Designing an antibody Fv against a DUF736 protein

The target is a DUF736 domain-containing protein from Alphaproteobacteria.

Target sequence: MANALGYVRQNDNGNFEGTLTLGQKSSITIVANDNKTEENHPDFRVYSNQNGEIGAGWNRVGKTSGKPFVSLTLAHPSLSPRKVYVNLGQVKGKENKGTFALLWNPED

Starting Fv: VH: QITLKESGPTLVKPTQTLTLTCTFSGFSVSSGSFQASWIRQPPGKALEWLALIAGNDYKYNNPSLKSRLTVTKDTSKNQVVLTMTNMDPVDTATYYCARLAVLPYFDYWGQGTLVTVSS VL: DIQMTQSPSSLSTSVGDRVTITCRASQGIRKDVAWYQQKPGKAPKLLIYEASSLQSGVASRFSGSGSGTDFTFTISSLQPEDVATYFCQQGYYYPLTFGQGTKLEIK

A model of the two together, with the target as the first chain:
């Protein structure tokens, strides 16, 4: 079973809140980028309780599944000396509606 | 409008300590989104990344120079300060401060200041 | 550390020509490359990030491509104001590192 780096739950306002474990356990918030003015700006900004802004996110469409998902790029040296890529994967089951795993996407 | 300006001495003698200041306008150095770096460029050579400081005071120095570098910030003046010890003629370079976007690329740069290390 | 190797080191060509500069990373860095223009006596200016994303306010004649280890920067039609040195930068792994630069001149 692939290990998740953490879990987040999506709020009514579209933001995600939860935990990330990467070196150290942190509370994180994934916030919609309401100030997006350019096509290449991220759709989300990622904050931690310890380090402030640690990454960004984009709405994507799965190449194989055709389904929408959120991808994150985490780039703060307190977390890892290397940039870390994460996909939000919906946790299965009705009881887990709005809950997403933070799935590490290592380099292929 | 976000602007950055480096200030400090332009001539330093070998073994002396260099102190450079970067003043930010239009963005707070204490913001949770603040990240900045010092970057240098020897004449005719590649840029070399020196150090990072973040709004929560997180700091990270290039390992090749880390014992020589200190980065601090002065939130009351909205400034970032680089201190580099034991200067040598090989440290002659233009020194830049730059804002680091969270996907680490540099979207705002100061104009740079040439520091010459000469006896 | 990830070494970024740029080629050519210098290039002289004519207005209107297509310019291509390459950058090779010493290991895979996905698409984590930025390209900068540095005009004589000025600070670098960000042109391209994430290998192919054009920075706001940058002319459309500039483009980038590549992934993994091999990256290309292109000027589709060289203009006189494009006389500069161009640098790649990897953003994948700390410490952040830059290519040695390509000096572009007009004949």
């Amino acid at each position: 079973m692939a290990n998740a780096l953490g879990y987040v739950r999506q709020n009514d306002n579209g933001n995600f809140e939860g935990t990330l474990t990467l070196g150290q356990k942190s509370s994180i918030t994934i916030v919609a980028n309401d100030n997006k003015t350019e096509e290449n700006h991220p759709d989300f900004r990622v904050y931690s309780n310890q380090n402030g802004e640690i990454g960004a996110g984009w709405n994507r469409v799965g190449k194989t599944s055709g389904k929408p998902f959120v991808s994150l790029t985490l780039a703060h040296p307190s977390l890892s000396p290397r940039k870390v890529y994460v996909n939000l994967g919906q946790v299965k089951g009705k009881e887990n509606k709005g809950t997403f795993a933070l799935l590490w996407n290592p380099e292929d | 409008q976000i602007t950055l300006k480096e200030s400090g001495p332009t001539l330093v003698k070998p073994t002396q300590t260099l102190t450079l200041t970067c003043t930010f306008s239009g963005f707070s150095v204490s913001s949770g989104s603040f990240q900045a770096s010092w970057i240098r460029q020897p004449p005719g050579k590649a840029l070399e990344w020196l150090a990072l400081i973040a709004g929560n005071d997180y700091k990270y120095n290039n390992p090749s120079l880390k014992s020589r570098l200190t980065v601090t910030k002065d939130t009351s003046k909205n400034q970032v300060v680089l201190t580099m010890t034991n200067m040598d003629p090989v440290d002659t370079a233009t020194y830049y401060c730059a804002r680091l976007a969270v996907l680490p690329y540099f979207d705002y740069w100061g104009q740079g200041t040439l520091v010459t290390v000469s006896s | 550390d990830i070494q970024m190797t740029q080629s050519p080191s210098s290039l002289s060509t004519s207005v209107g020509d297509r310019v291509t500069i390459t950058c090779r990373a010493s290991q895979g860095i996905r698409k984590d490359v930025a390209w900068y223009q540095q005009k004589p006596g000025k600070a670098p200016k960000l042109l391209i990030y994430e290998a192919s994303s054009l920075q706001s306010g940058v002319a459309s004649r500039f483009s980038g491509s590549g992934s993994g280890t091999d990256f290309t920067f292109t000027i589709s039609s060289l203009q006189p104001e494009d006389v500069a040195t161009y640098f790649c930068q990897q953003g994948y792994y700390y410490p952040l590192t830059f290519g040695q630069g390509t000096k572009l001149e007009i004949k």

The site spans target strand residues such as Tyr47, Glu53, Trp58 and Tyr85, a short helix at Pro77 and Ser78, and loops, one bearing Arg82 and Lys83. Numbering is sequential along each chain. All structures and binding effects here come from a prediction model, not from laboratory measurement. Each edit is made on the working design, the best so far, and carries forward only where stated.

1. What does heavy-chain Gly32→Lys do in CDR-H1, where glycine makes a backbone hydrogen bond with target Glu53? Result: Predicted binding is improved, and the edit joins the working design. Lysine keeps that bond and lies against target Tyr47, probably adding contact surface that glycine cannot offer.

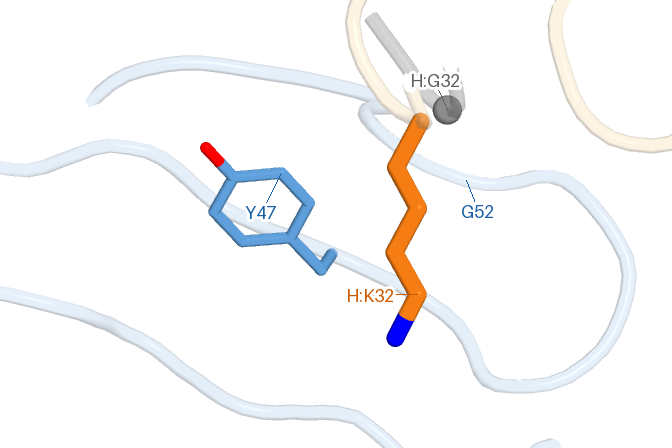
Heavy-chain Gly32→Lys near target Tyr47 and Gly52, with the old residue gray, the new one orange and target residues blue. Dashes in these pictures mark polar contacts in a single prediction; some don't hold up in repeat predictions, and the text doesn't count them.

2. Heavy-chain Tyr58 in CDR-H2 rests against target His76, Pro77 and Ser78 and hydrogen-bonds to the Ser78 backbone. What follows from Tyr58→Met? Result: The modelled interaction gets much weaker. The Fv cannot be placed reliably, suggesting that a flexible side chain is a poor substitute for a flat ring against this helix.

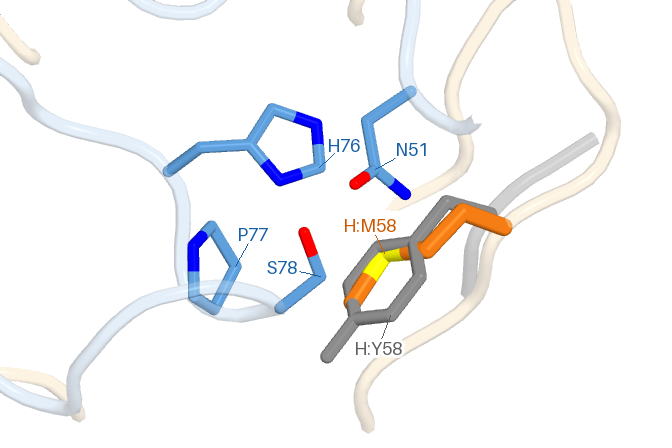
Heavy-chain Tyr58→Met with target Asn51, His76, Pro77 and Ser78.

3. How does light-chain Ser53→Thr fare in CDR-L2, where serine only grazes target Asn40? Result: Predicted binding is essentially unchanged, so serine stays. Threonine sits more fully against Asn40, but its extra methyl group seems to add little.

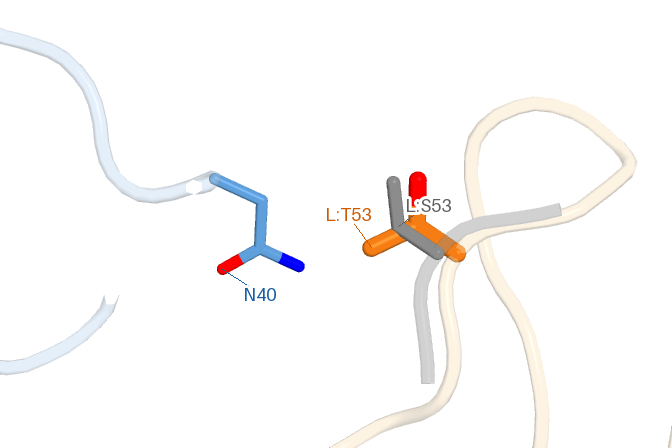
Light-chain Ser53→Thr beside target Asn40.

4. Heavy-chain Pro104 in CDR-H3 contacts target Ala75 and Lys83. What happens with Pro104→Asp? Result: Predicted affinity increases, and the edit is kept. Aspartate itself hardly reaches either residue. However, the heavy-chain Leu103 backbone gains a hydrogen bond to target Lys83, and light-chain Tyr94 gains one to the target His76 backbone. Light-chain Tyr92 trades a hydrogen bond to target Arg82 for contact with target Tyr85. Removing the rigid proline may let the surrounding loops settle better.

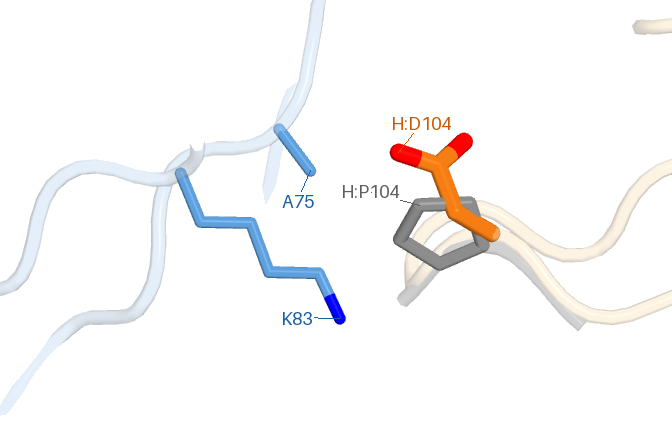
Heavy-chain Pro104→Asp with target Ala75 and Lys83.

5. Light-chain Tyr94 in CDR-L3 touches target His76, Pro77 and Pro81, hydrogen-bonding to the His76 and Pro81 backbones. What does Tyr94→Val do? Result: The edit is predicted to be severely damaging. No dependable binding arrangement emerges; valine is probably too short to cover the prolines, and it has no hydroxyl.

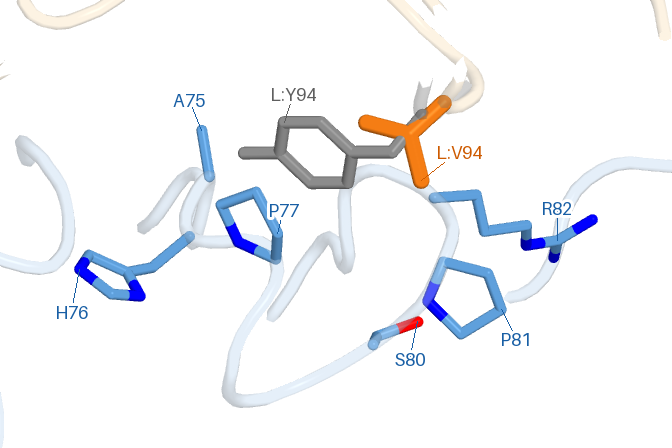
Light-chain Tyr94→Val near target His76, Pro77 and Pro81.

6. What comes of heavy-chain Leu103→Met in CDR-H3, where leucine meets target Ala56, Trp58 and Thr73? Result: The edit is predicted to be tolerated, without benefit, and leucine remains. Methionine exchanges target Trp58 for Gly55 and retains the backbone bond to target Lys83. Either hydrophobic side chain appears to suit this patch.

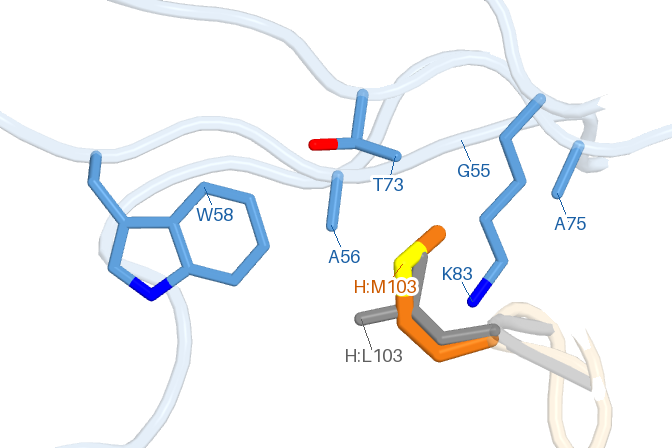
Heavy-chain Leu103→Met with target Gly55, Ala56, Trp58 and Thr73.

7. Heavy-chain Asn56 in CDR-H2 contacts target Gln50 and Asn51 and hydrogen-bonds to the Gln50 backbone. How does Asn56→Asp compare? Result: It comes out far behind in the prediction. Only the Asn51 contact survives. Asparagine can donate a hydrogen bond to a backbone carbonyl and aspartate cannot, which likely explains the loss.

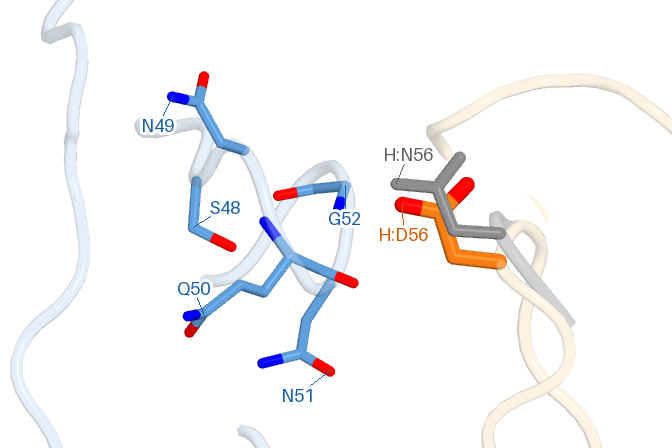
Heavy-chain Asn56→Asp alongside target Ser48 through Gly52.

8. What is the effect of heavy-chain Tyr60→Glu in CDR-H2, where the ring leans on target Pro77? Result: Predicted affinity decreases sharply. The modelled complex is too uncertain to show new contacts, but a charged group may be costly beside this nonpolar proline.

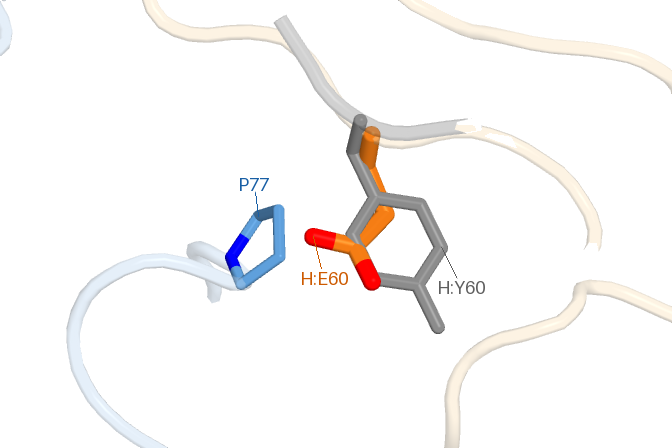
Heavy-chain Tyr60→Glu, laid onto the earlier design's pose, beside target Pro77.

9. Light-chain Tyr93 in CDR-L3 lies along target Arg82. What does Tyr93→Phe change? Result: Predicted binding stays about level, and tyrosine is retained. Phenylalanine makes the same contact, so the hydroxyl looks dispensable.

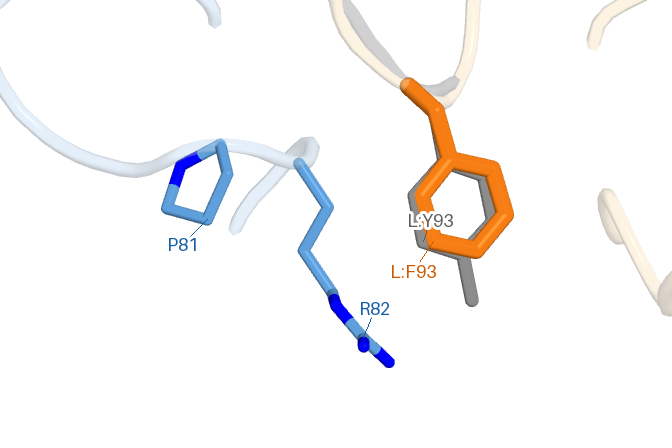
Light-chain Tyr93→Phe with target Pro81 and Arg82.

10. Light-chain Arg30 in CDR-L1 touches target Tyr85, Pro106 and Glu107, hydrogen-bonds to the Pro106 backbone and forms a salt bridge with target Asp108. What about Arg30→His? Result: Predicted binding is reduced. Histidine holds only the Tyr85 contact; shorter and mostly neutral, it is probably ill suited to the target's acidic tail.

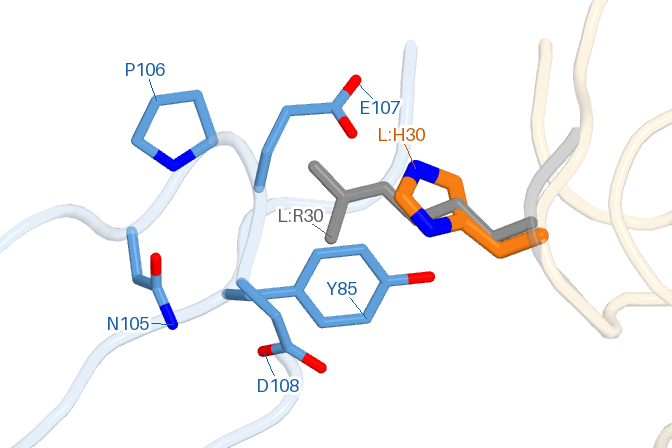
Light-chain Arg30→His with target Tyr85 and Asn105 through Asp108.

11. Light-chain Asp32 in CDR-L1 forms a salt bridge with target Lys83 and a hydrogen bond with target Tyr85. How does Asp32→Gly fare? Result: Predicted affinity hardly moves, and aspartate stays. Glycine merely brushes Lys83. Heavy-chain Tyr58 also loses its bond to target Ser78, and heavy-chain Leu103 its contact with target Ala56. The contacts do not explain why these losses cost so little.

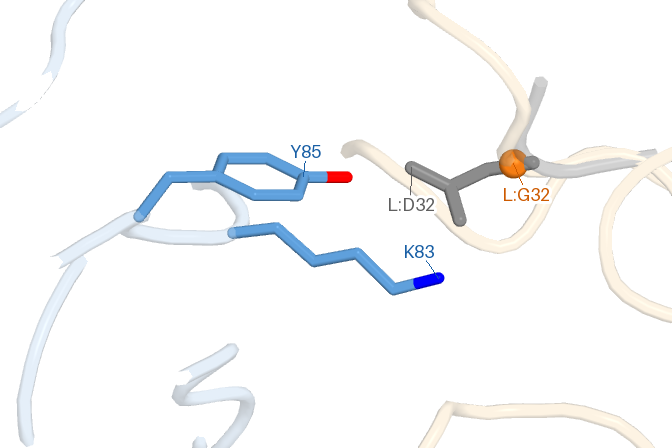
Light-chain Asp32→Gly near target Lys83 and Tyr85.

12. What happens with light-chain Tyr93→Asp, which replaces the ring lying against target Arg82? Result: The modelled interaction becomes far weaker. No trustworthy placement is found, although aspartate could in principle pair with arginine, so the contacts leave the cause open.

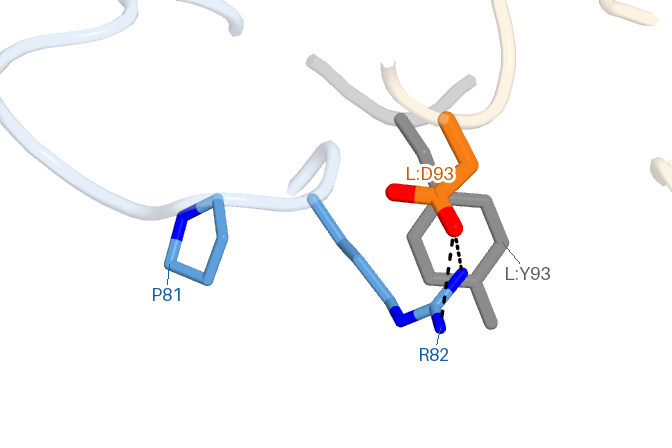
Light-chain Tyr93→Asp with target Pro81 and Arg82.

13. Heavy-chain Asp104 makes only marginal contact with target Ala75 and Lys83. What does Asp104→Arg do? Result: It comes out ahead in the prediction and enters the working design. Arginine presses against both residues and hydrogen-bonds to the target backbone at Ala75, Ser80 and Pro81. Light-chain Ser53 also settles against target Asn40. Arginine's reach to backbone carbonyls apparently outweighs losses elsewhere: heavy-chain Asn56 no longer packs against target Gln50, heavy-chain Tyr58 loses its bond to target Ser78, and heavy-chain Tyr60 leaves target Pro77.

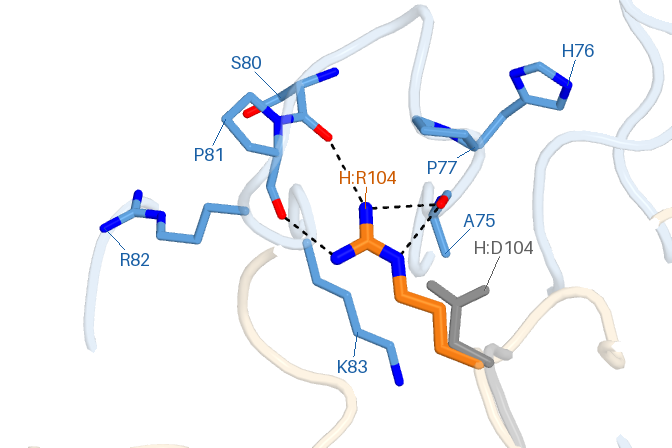
Heavy-chain Asp104→Arg among target Ala75, Ser80, Pro81 and Lys83.

14. Light-chain Tyr93 now touches target Pro81 and Arg82. How does Tyr93→Asp fare in this setting? Result: The edit is predicted to be tolerated but brings no gain and is not kept. Aspartate forms a salt bridge with Arg82 and a hydrogen bond to its backbone. Only heavy-chain Arg104 distinguishes this from design 12, so it may steady the target loop enough to make the ring optional.

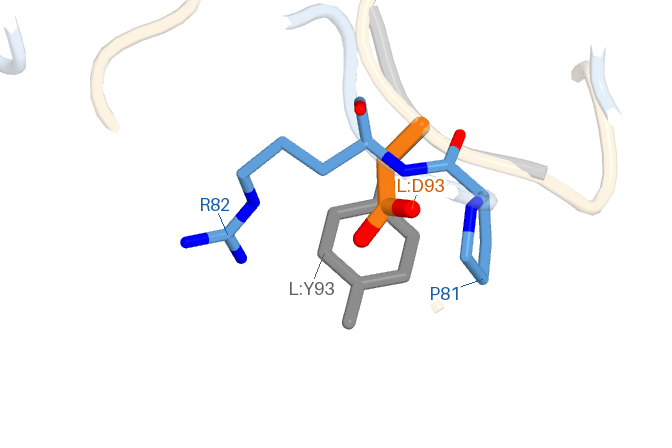
Light-chain Tyr93→Asp beside target Pro81 and Arg82.

15. What follows from light-chain Leu54→Lys in CDR-L2, where leucine skims target Glu38 and Asn40? Result: The designs finish about even in the prediction, and leucine stays. Lysine scarcely meets Asn40, while light-chain Arg30 loses contact with target Glu107. The position seems too peripheral to gain a salt bridge with Glu38.

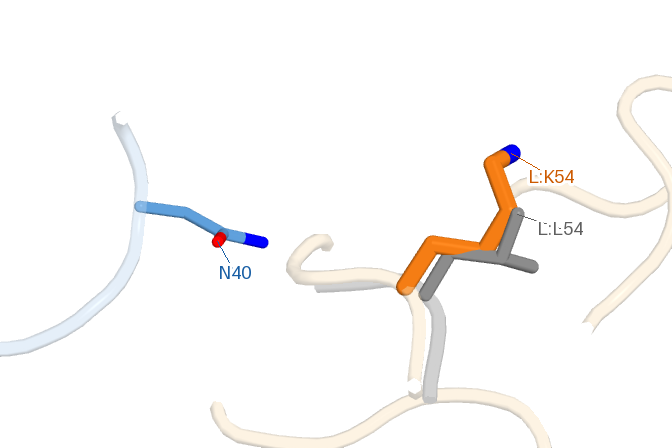
Light-chain Leu54→Lys near target Asn40.

16. Light-chain Tyr92 in CDR-L3 sits against target Arg82 and Tyr85 and shares a backbone hydrogen bond with target Lys83. What does Tyr92→Phe do? Result: Predicted binding is about the same, so tyrosine remains. Phenylalanine preserves these contacts, suggesting the hydroxyl matters little. Light-chain Arg30 gains packing against target Asp108 but also nears the like charge of target Arg82.

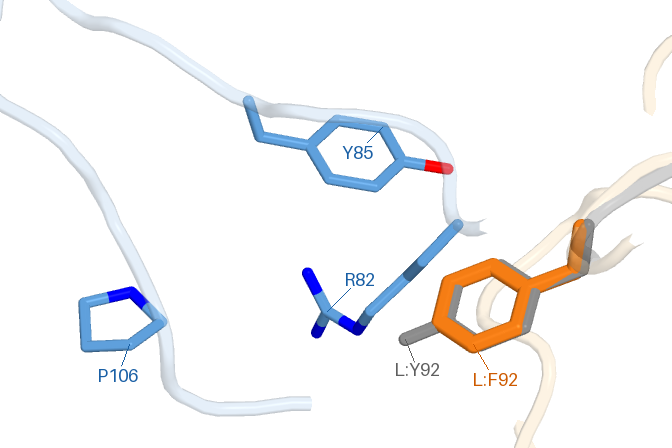
Light-chain Tyr92→Phe with target Arg82, Tyr85 and Pro106.

The best design overall carries heavy-chain Gly32→Lys + Pro104→Arg, the latter reached by way of aspartate. Its predicted binding is greatly improved over the start, and its interface is modelled with confidence.

Final Fv: VH: QITLKESGPTLVKPTQTLTLTCTFSGFSVSSKSFQASWIRQPPGKALEWLALIAGNDYKYNNPSLKSRLTVTKDTSKNQVVLTMTNMDPVDTATYYCARLAVLRYFDYWGQGTLVTVSS VL: DIQMTQSPSSLSTSVGDRVTITCRASQGIRKDVAWYQQKPGKAPKLLIYEASSLQSGVASRFSGSGSGTDFTFTISSLQPEDVATYFCQQGYYYPLTFGQGTKLEIK

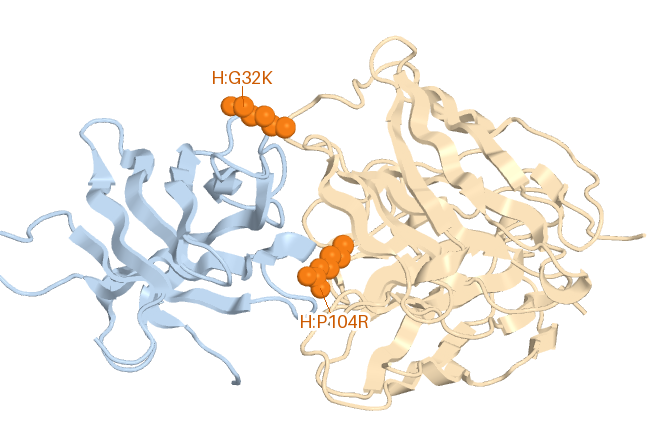
The final complex, with the target pale blue, the binder pale orange and side chains that differ from the start as orange spheres.

What does this target want from a binder? The predictions favor tyrosines at heavy-chain 58 and light-chain 94 around target Pro77, and a hydrophobic side chain at heavy-chain 103 over the strands. They favor hydrogen-bond donors facing the target backbone, namely heavy-chain Asn56 and Arg104. Long basic side chains suit heavy-chain 32, against target Tyr47, and light-chain 30, toward the acidic tail.

Light-chain 92 and 93 accept either tyrosine or phenylalanine, and light-chain 32, 53 and 54 tolerate the edits tried. The predictions argue against trading the rings near target Pro77 for methionine or valine, placing acids at heavy-chain 56 or 60, and putting histidine at light-chain 30. They tolerate aspartate at light-chain 93 only with heavy-chain Arg104 present, so an edit is best judged alongside its neighbors.